A leucine at the very tip of the target chain marks one edge of this binding site, beside a hydrophobic patch bordered by charged residues. The target is RuvA, a subunit of the Holliday junction branch migration complex, from Chloroflexota.

Target sequence: MIASIQGRVTTTGDDYVVLTTGGIGYQIYTPSSVLQQIDTSGEAFLYTALIVREDSLTLYGFATIPERELFETLIGVTGVGPRLALAILSTLSVDNLRHAVVSERAEILTRVSGIGKKTAQKIVFELKDKFPIGLDAIPVDSFDDVNSDVFDTLVALGYSVVEAQAAIQTLPSDAPDDVEERVRLALEYFL

The starting design is a 63-residue minibinder: SDEERERRLVEILERFERKIEELKGSKDGRDRRMLRIAERVARFYARMVLEARRRRARRERRQ

In silico complex, binder last:
């Protein structure tokens, strides 16, 4: 419905920004990491999600399209509302969350205030059914066991799923079955 | 360019250094295996950074 807003930053709070455009100030709730990146003395652009309830209309804002898409996916999980989804995105990067889901490491989510071990396992389980989304997402299971270890290593180093998959695809067909050597070779993709 | 390659090598090395620090002291078997991989590969990239810096220093002295 409201996909983005561009305007002057006229107010900032602990978890929101007001963007003013066309004589209207839009109060937009954001992850703390996004709020820290906004130039508070000028204009900003945010990708938005409008959450409609019987007695409220609330805007949530994000720096990137993948971040907004992950927010929308998270609120689709039973027991995850917009506030918890913002807490997740304020604590974990998009890539770290995808890594936790792909590798089934629910304990990473317990870093988020308000998420215990049982809730973390539920979130990972439900997110697996919703990941990957779109043609750009390649399933982890498309790699053999050695390349699965290489993939996990690259993602743990902070590379995206797409970057890690692309790097592994550059490996020569005669590459050794040694995980360390394959990691070294795959990293040449980034040079 | 040689300078761009050096920057990319340093970025890779920094990622390993952060991960090694995060995994230090863990007793989990999976974490220990990842730490061993990271330390060996990081050593390789540390040598490449040093070699790139020595090449740049030699070039700058000839100018």
């Amino acid at each position: 419905m409201i996909a983005s807003i561009q305007g002057r930053v006229t107010t900032t709070g602990d978890d929101y920004v007001v963007l003013t455009t066309g004589g209207i100030g839009y109060q937009i709730y954001t992850p703390s990491s996004v709020l820290q990146q906004i130039d508070t003395s000028g204009e900003a652009f945010l990708y938005t999600a409008l959450i409609v309830r019987e007695d409220s209309l609330t805007l949530y804002g994000f720096a990137t399209i993948p971040e907004r898409e992950l927010f929308e996916t998270l609120i689709g999980v039973t027991g995850v509302g917009p506030r918890l989804a913002l807490a997740i995105l304020s604590t974990l990067s998009v890539d770290n969350l995808r890594h936790a889901v792909v590798s089934e490491r629910a304990e990473i989510l317990t870093r988020v205030s308000g998420i215990g071990k049982k809730t973390a396992q539920k979130i990972v389980f439900e997110l697996k059914d919703k990941f990957p989304i779109g043609l750009d997402a390649i399933p982890v299971d498309s790699f053999d066991d050695v390349n699965s270890d290489v993939f996990d290593t690259l993602v743990a180093l902070g590379y995206s799923v797409v970057e890690a998959q692309a790097a592994i695809q550059t490996l020569p067909s005669d590459a050794p079955d040694d995980v360390e050597e394959r990691v070294r070779l795959a990293l040449e993709y980034f040079l | 360019s040689d300078e761009e390659r050096e920057r990319r090598l340093v970025e890779i090395l920094e990622r390993f250094e952060r991960k090694i620090e995060e995994l230090k002291g863990s007793k989990d078997g999976r974490d220990r295996r990842m730490l061993r991989i990271a330390e060996r590969v990081a050593r390789f990239y540390a040598r490449m950074v040093l070699e790139a810096r020595r090449r740049r220093a030699r070039r700058e002295r000839r100018q």

None of these binders has been made or tested, and both the structures and the effects on binding are predictions. Below, residues numbered up to 63 are the binder's, and higher numbers are the target's. The binder's first helix runs from that terminal Leu191 toward Ala156 and Leu157, while its second faces Glu180 and Arg184. Each design modifies the current lead, the best so far.

What happens on changing Lys19 to Met, where the first helix rests against the target's Ala156 and Leu157? The modelled interface improves, and this becomes the current lead. Methionine touches the same residues, although Met34 loses contact with Thr153 and Ala156. An uncharged side chain probably suits this nonpolar spot better.

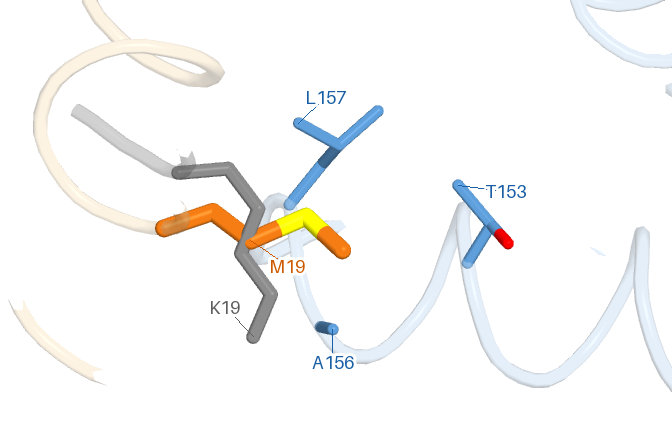
Lys19 to Met, with the old side chain gray, the new one orange, and the target's Thr153, Ala156 and Leu157 blue. Here and below, any dashes link polar atoms that lie close in one sampled model; the text counts only contacts that most of the models share.

How does Arg15 to Ala fare alongside Ile37 to Leu? Arg15 hydrogen-bonds to the backbone of Leu157 and Gly158 and lies against Leu157 and Tyr159; Ile37, on the second helix, touches Val179 and Glu180. The pair is predicted to bind more weakly. Leu37 adds Thr153, but Ala15 only grazes Leu157, so losing arginine's hold is the likelier cause.

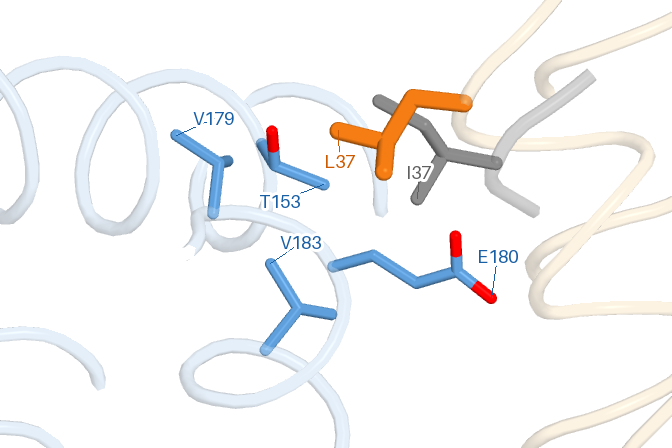
Ile37 to Leu beside the target's Thr153, Val179, Glu180 and Val183.

Does Leu50 to Ile matter, at a second-helix position with no lasting target contact? The prediction is essentially unchanged, and the current lead stays. Isoleucine does not engage the target either.

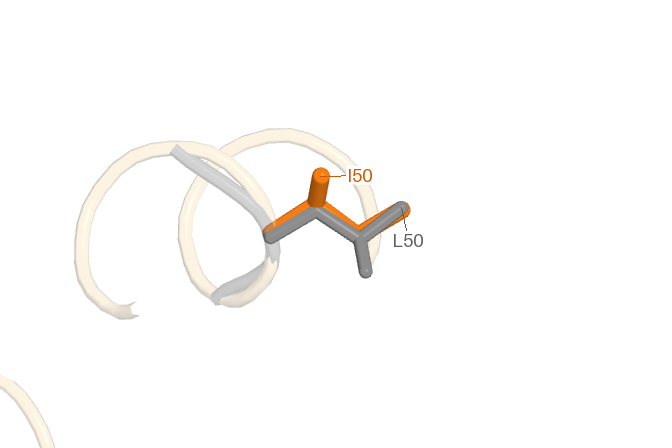
Leu50 to Ile, with the old binder overlaid on the new pose and no target residue near enough to draw.

What about Arg33 to Val with Arg40 to Lys? In the current lead, these second-helix arginines form salt bridges with Asp149 and Glu180, respectively. The design underperforms in silico. Lys40 keeps its bridge and Met34 regains Thr153, but Val33 leaves Asp149 unpaired. That lost bridge may contribute, though neither substitution is tried alone.

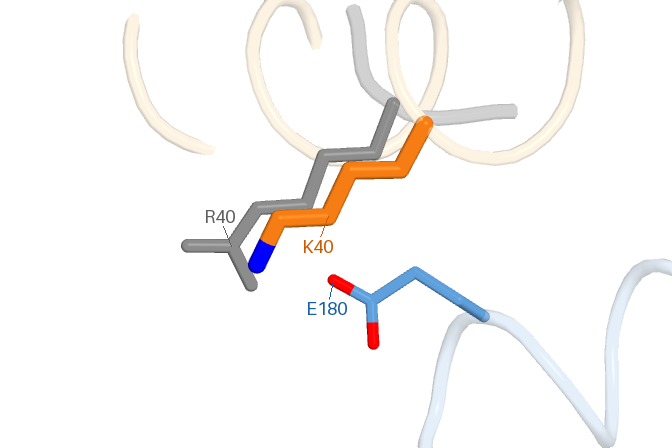
Arg40 to Lys next to the target's Glu180.

What follows from Arg8 to Tyr and Glu22 to Phe, both on the first helix? Arg8 leans on Leu191, while Glu22 just brushes Arg111. The result is a large predicted loss. Tyr8 keeps Leu191 and hydrogen-bonds to the Leu187 backbone, Phe22 reaches Leu92, Asn96 and Ile108, and Asp31 pairs with Arg105. However, Leu9 and Ile12 lose Leu191, and Arg15 loses its bond to Gly158. The new contacts may pull the helix from its seat.

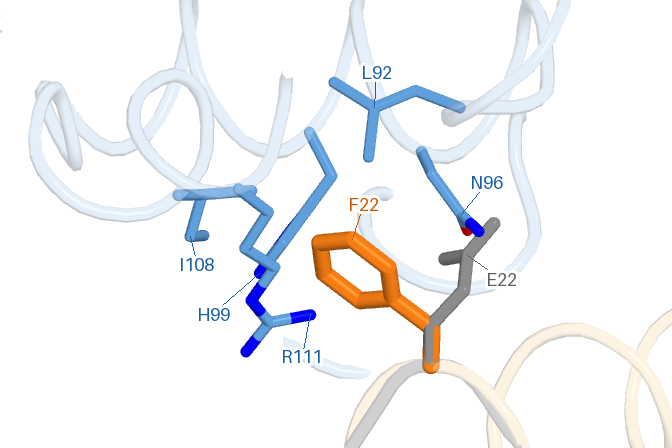
Glu22 to Phe near the target's Leu92, Asn96, Ile108 and Arg111, with the old binder overlaid on the new pose.

How does the second helix take Ile37 to Thr and Phe44 to Tyr? Ile37 touches Val179 and Glu180, and Phe44 lies against Arg184. This design is predicted to bind more tightly, and both substitutions carry forward. Thr37 retains Glu180 and Tyr44 retains Arg184, while Arg33 loses its bridge to Asp149, which therefore seems dispensable. Hydroxyl groups may suit this charged border, but the credit cannot be divided.

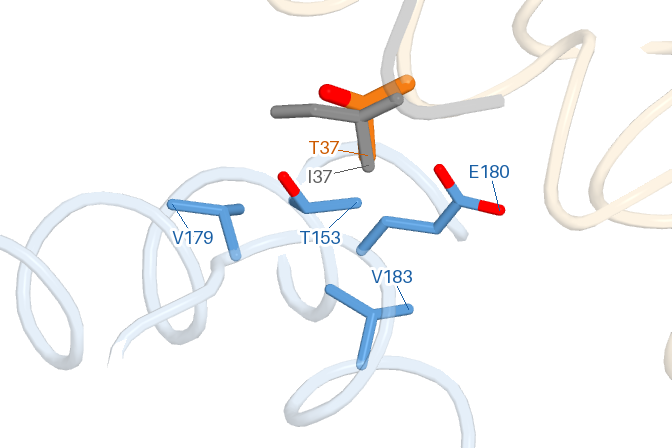
Ile37 to Thr among the target's Thr153, Val179, Glu180 and Val183.

What comes of combining Phe16 to Ile, Met19 to Val, Arg33 to Ala and Ala42 to Gly? Phe16 contacts Leu157 and Leu187, Met19 covers Ala156 and Leu157, and the others have no regular target partner. The combination outperforms in silico and becomes the current lead. Ile16 keeps only Leu157, Val19 preserves methionine's contacts, Met34 regains Ala156, and Arg30 loses a salt bridge to Asp152. Smaller side chains may let the helices settle differently, though the contacts offer no clear explanation.

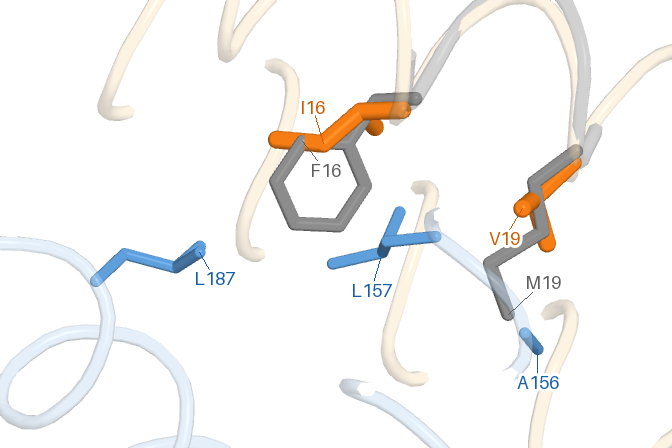
Met19 to Val and Phe16 to Ile by the target's Ala156, Leu157 and Leu187, with the old binder overlaid on the new pose.

And Tyr45 to Gln? This second-helix tyrosine hydrogen-bonds to the Arg184 backbone and rests on Arg184 and Leu187. The modelled interface deteriorates. Glutamine makes no lasting contact, although Val41 picks up Arg184. It probably lacks the reach and broad surface of the tyrosine ring.

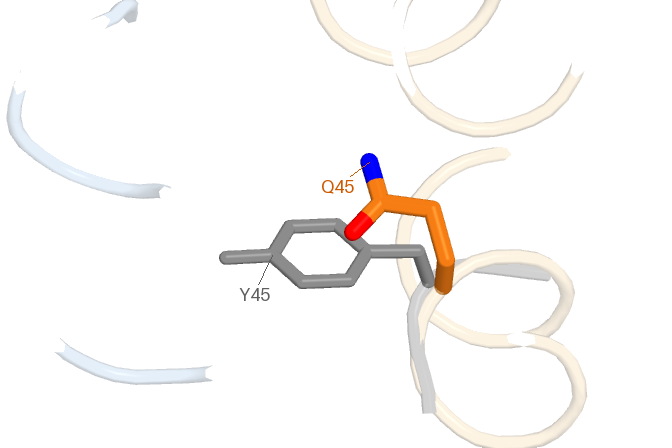
Tyr45 to Gln, with the old binder overlaid on the new pose and no target residue within drawing range.

Where do Ile16 to Gln, Val41 to Ile, Tyr44 to Arg and Tyr45 to Ile take the design? Ile16 touches Leu157, Val41 touches Glu180 and Val183, and both tyrosines meet Arg184, with Tyr45 also on Leu187. The predicted loss is large. The binder cannot be placed reliably, so its contacts are unknown. Removing both rings and putting a positive charge near Arg184 are plausible causes.

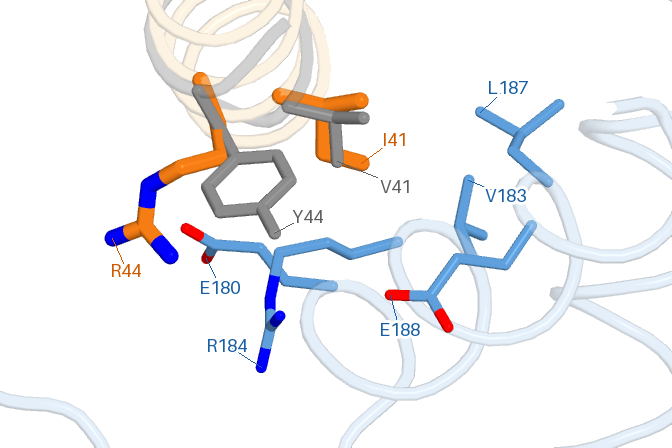
Val41 to Ile and Tyr44 to Arg, overlaid on the earlier pose near the target's Glu180, Val183 and Arg184.

How about Arg8 to Met, Ile16 to Met, Arg30 to Leu and Tyr45 to Gln? Arg8 and Tyr45 bond to the backbone at Leu191 and Arg184, respectively, Ile16 meets Leu157, and Arg30 has no steady partner. This design underperforms heavily in silico, with no dependable binding position. Gln45 alone carries a smaller penalty, suggesting that the other substitutions add to it.

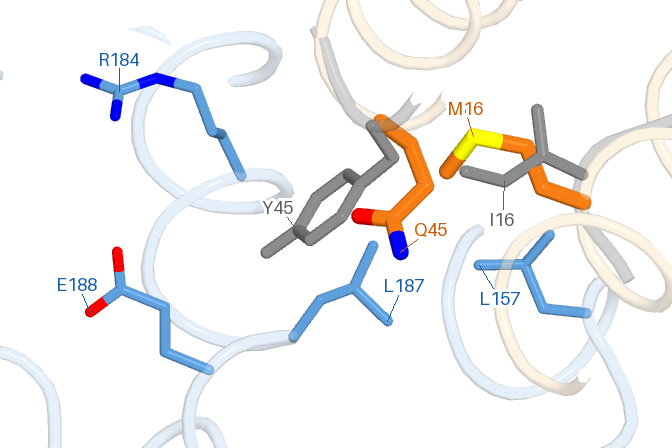
Tyr45 to Gln and Ile16 to Met, overlaid on the earlier pose near the target's Leu157, Arg184 and Leu187.

What does Ala38 to Leu do, where the second helix has no consistent target contact? Predicted binding stays about level, so alanine is kept. Leucine reaches Thr153 and Leu157, showing that extra contact need not bring a predicted gain.

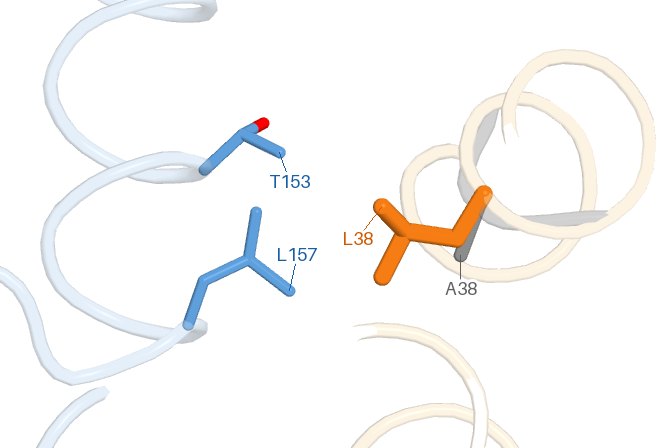
Ala38 to Leu by the target's Thr153 and Leu157, with the old binder overlaid on the new pose.

What is the effect of Ile12 to Ser, where the first helix sits against Leu187 and Leu191? The modelled interface deteriorates sharply. Serine only skims Tyr159 and Leu191, and Tyr45 loses its hydrogen bond and packing with Arg184. Isoleucine's hydrophobic bulk apparently both covers the leucines and helps position the neighbouring helix.

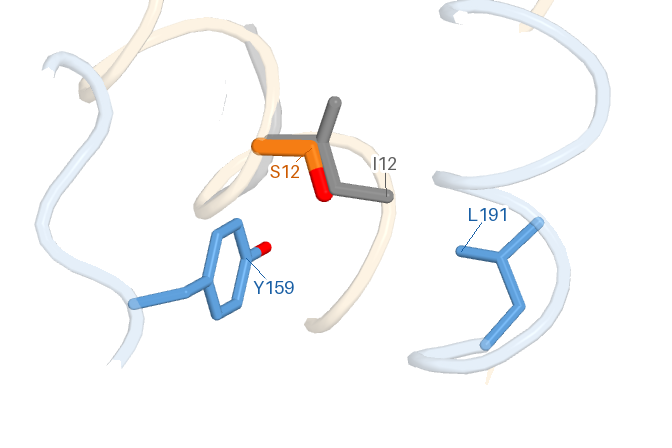
Ile12 to Ser near the target's Tyr159 and Leu191, with the old binder overlaid on the new pose.

How do Ile12 to Thr and Arg15 to Val fare together? Ile12 covers those same leucines, and Arg15 holds the stretch from Leu157 to Tyr159. The design is predicted to bind far more weakly, and its placement is uncertain. Threonine offers less hydrophobic surface and valine's side chain cannot hydrogen-bond, so both may contribute.

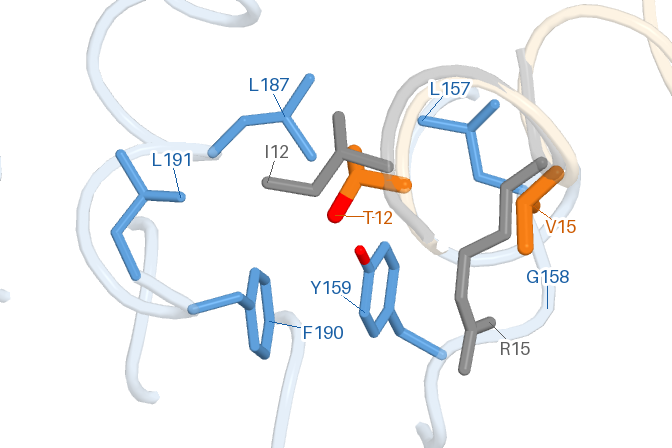
Ile12 to Thr and Arg15 to Val, overlaid on the earlier pose near the target's Leu157, Gly158, Tyr159, Leu187 and Leu191.

Does Arg8 to Lys change things, given that arginine lies against Leu191 and bonds to its backbone? The two designs perform about equally in silico, and Arg8 stays. Lysine keeps the packing without the hydrogen bond. A flexible, positive side chain may be enough here, perhaps because the target chain ends in a negative carboxylate.

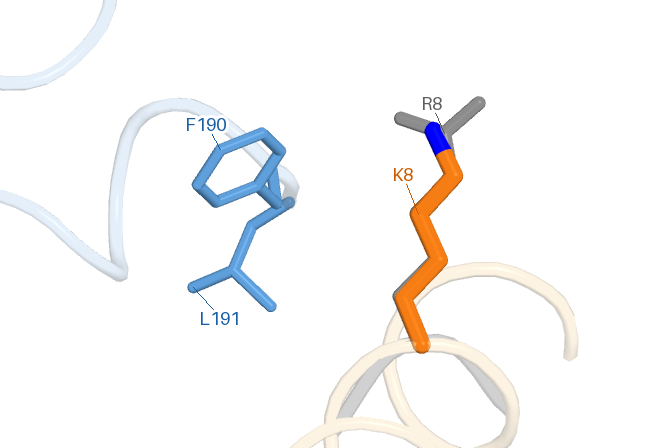
Arg8 to Lys beside the target's Phe190 and Leu191, with the old binder overlaid on the new pose.

What results from Leu9 to Ile, Val19 to Lys, Tyr45 to Trp and Glu51 to Ala? Leu9 touches Leu191, Val19 meets Ala156 and Leu157, Tyr45 holds Arg184 and Leu187, and Glu51 has no lasting contact. A large predicted loss follows. Trp45 lies on Leu187, Glu188 and Leu191 without tyrosine's backbone bond, and Ile9 scarcely reaches Leu191. Arg15 loses its packing against Leu157, and Met34 loses Asp152. Lys19 keeps valine's contacts but restores a charge disfavored earlier, so several effects probably combine.

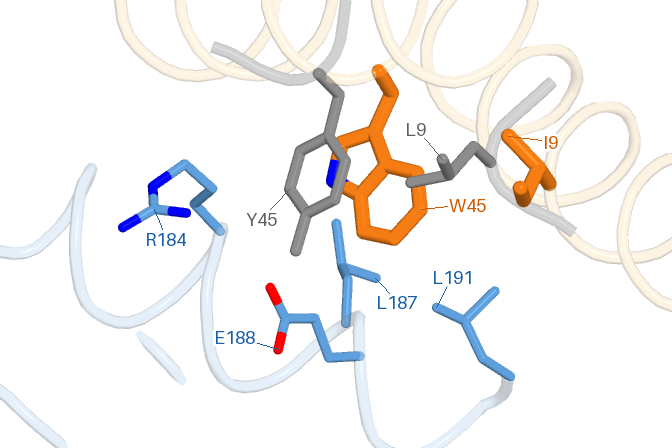
Tyr45 to Trp and Leu9 to Ile among the target's Arg184, Leu187, Glu188 and Leu191.

What about Arg8 to Trp, again replacing the side chain that bonds to and rests on Leu191? Predicted binding is much weaker. Tryptophan still touches Leu191 but makes no hydrogen bond. Since lysine also lacks that bond, the lost charge or the rigid bulk is the likelier explanation.

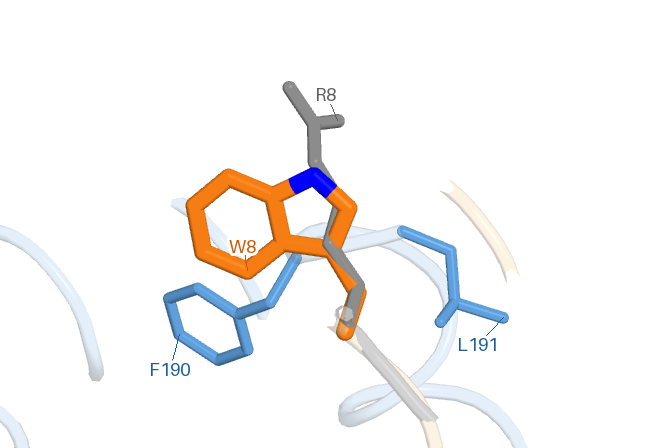
Arg8 to Trp beside the target's Phe190 and Leu191, with the old binder overlaid on the new pose.

How does a design fare with Arg8 to Val, Arg15 to Trp, Val19 to Leu and Thr37 to Trp? The arginines bond to the target backbone, Val19 covers Ala156 and Leu157, and Thr37 now touches Val183. It underperforms by a wide margin in silico, leaving no trustworthy arrangement to inspect. Losing both arginines while adding bulky rings may prevent a close fit.

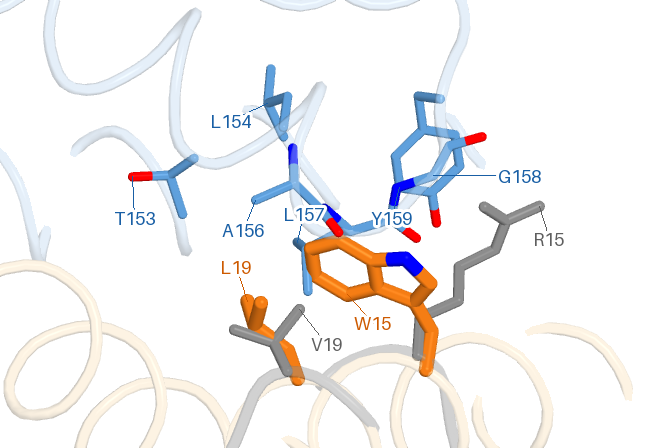
Arg15 to Trp and Val19 to Leu, overlaid on the earlier pose near the target's Ala156, Leu157, Gly158 and Tyr159.

What happens with Arg8 to Leu and Arg36 to Tyr? Arg8 holds Leu191, whereas Arg36, on the second helix, has no steady target partner. The modelled interface deteriorates. Leu8 touches Leu191 without the hydrogen bond, and Tyr36 remains unengaged. Lost charge at position 8 would fit the earlier designs, though this pair does not isolate it.

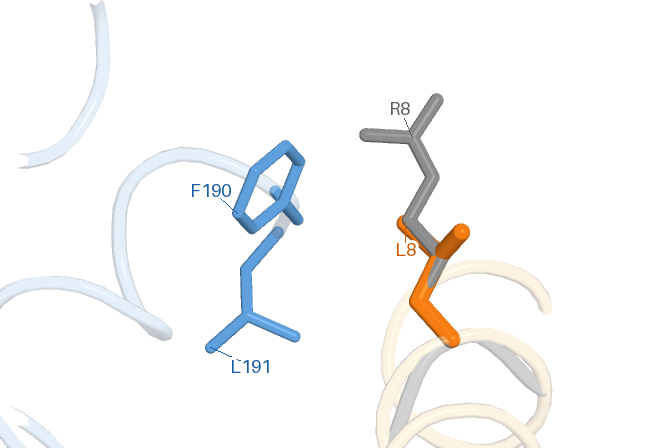
Arg8 to Leu beside the target's Phe190 and Leu191, with the old binder overlaid on the new pose.

The best design overall is therefore the current lead, carrying Phe16 to Ile, Lys19 to Val, Arg33 to Ala, Ile37 to Thr, Ala42 to Gly and Phe44 to Tyr. It is predicted to bind far more tightly than the start, with a confidently modelled interface.

Final sequence: SDEERERRLVEILERIERVIEELKGSKDGRDRAMLRTAERVGRYYARMVLEARRRRARRERRQ

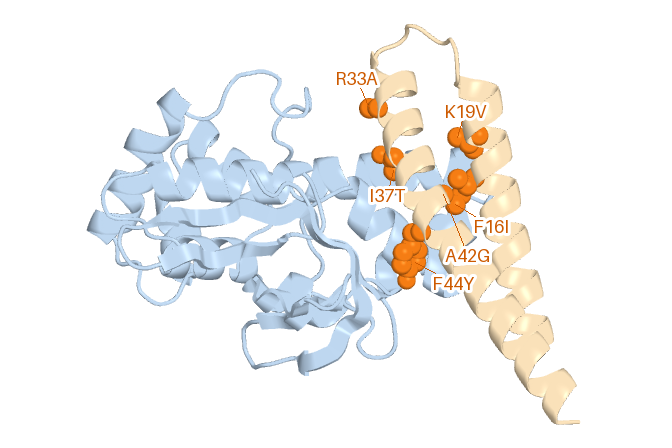
The final complex, with the target pale blue, the binder pale orange and the side chains that differ from the start as orange spheres.

What, then, does this target want from a binder? On the first helix, the predictions favor hydrophobic cover for the target's leucines, most clearly Ile12 against Leu187 and Leu191, with Leu9 alongside. They favor a long, positive side chain at position 8, either arginine or lysine, and nonpolar residues at 16 and 19 around Leu157. Arg15 appears valuable for bonding to the Leu157 and Gly158 backbone, although it is only ever replaced alongside other residues.

On the second helix, the predictions favor Tyr45, whose ring covers Leu187 while it bonds to the Arg184 backbone. Around it, the best design has Tyr44 on Arg184, compact Thr37 and Val41 on Val183, Met34 near Thr153 and Ala156, and positive Arg40 opposite Glu180, though their separate contributions are untested. The modelled results argue against a small polar residue at 12, a charged lysine at 19, an aromatic or other uncharged replacement at 8, and giving up Arg15 or Tyr45. They also discourage reaching for new contacts at the expense of those around Leu157, Leu187 and Leu191.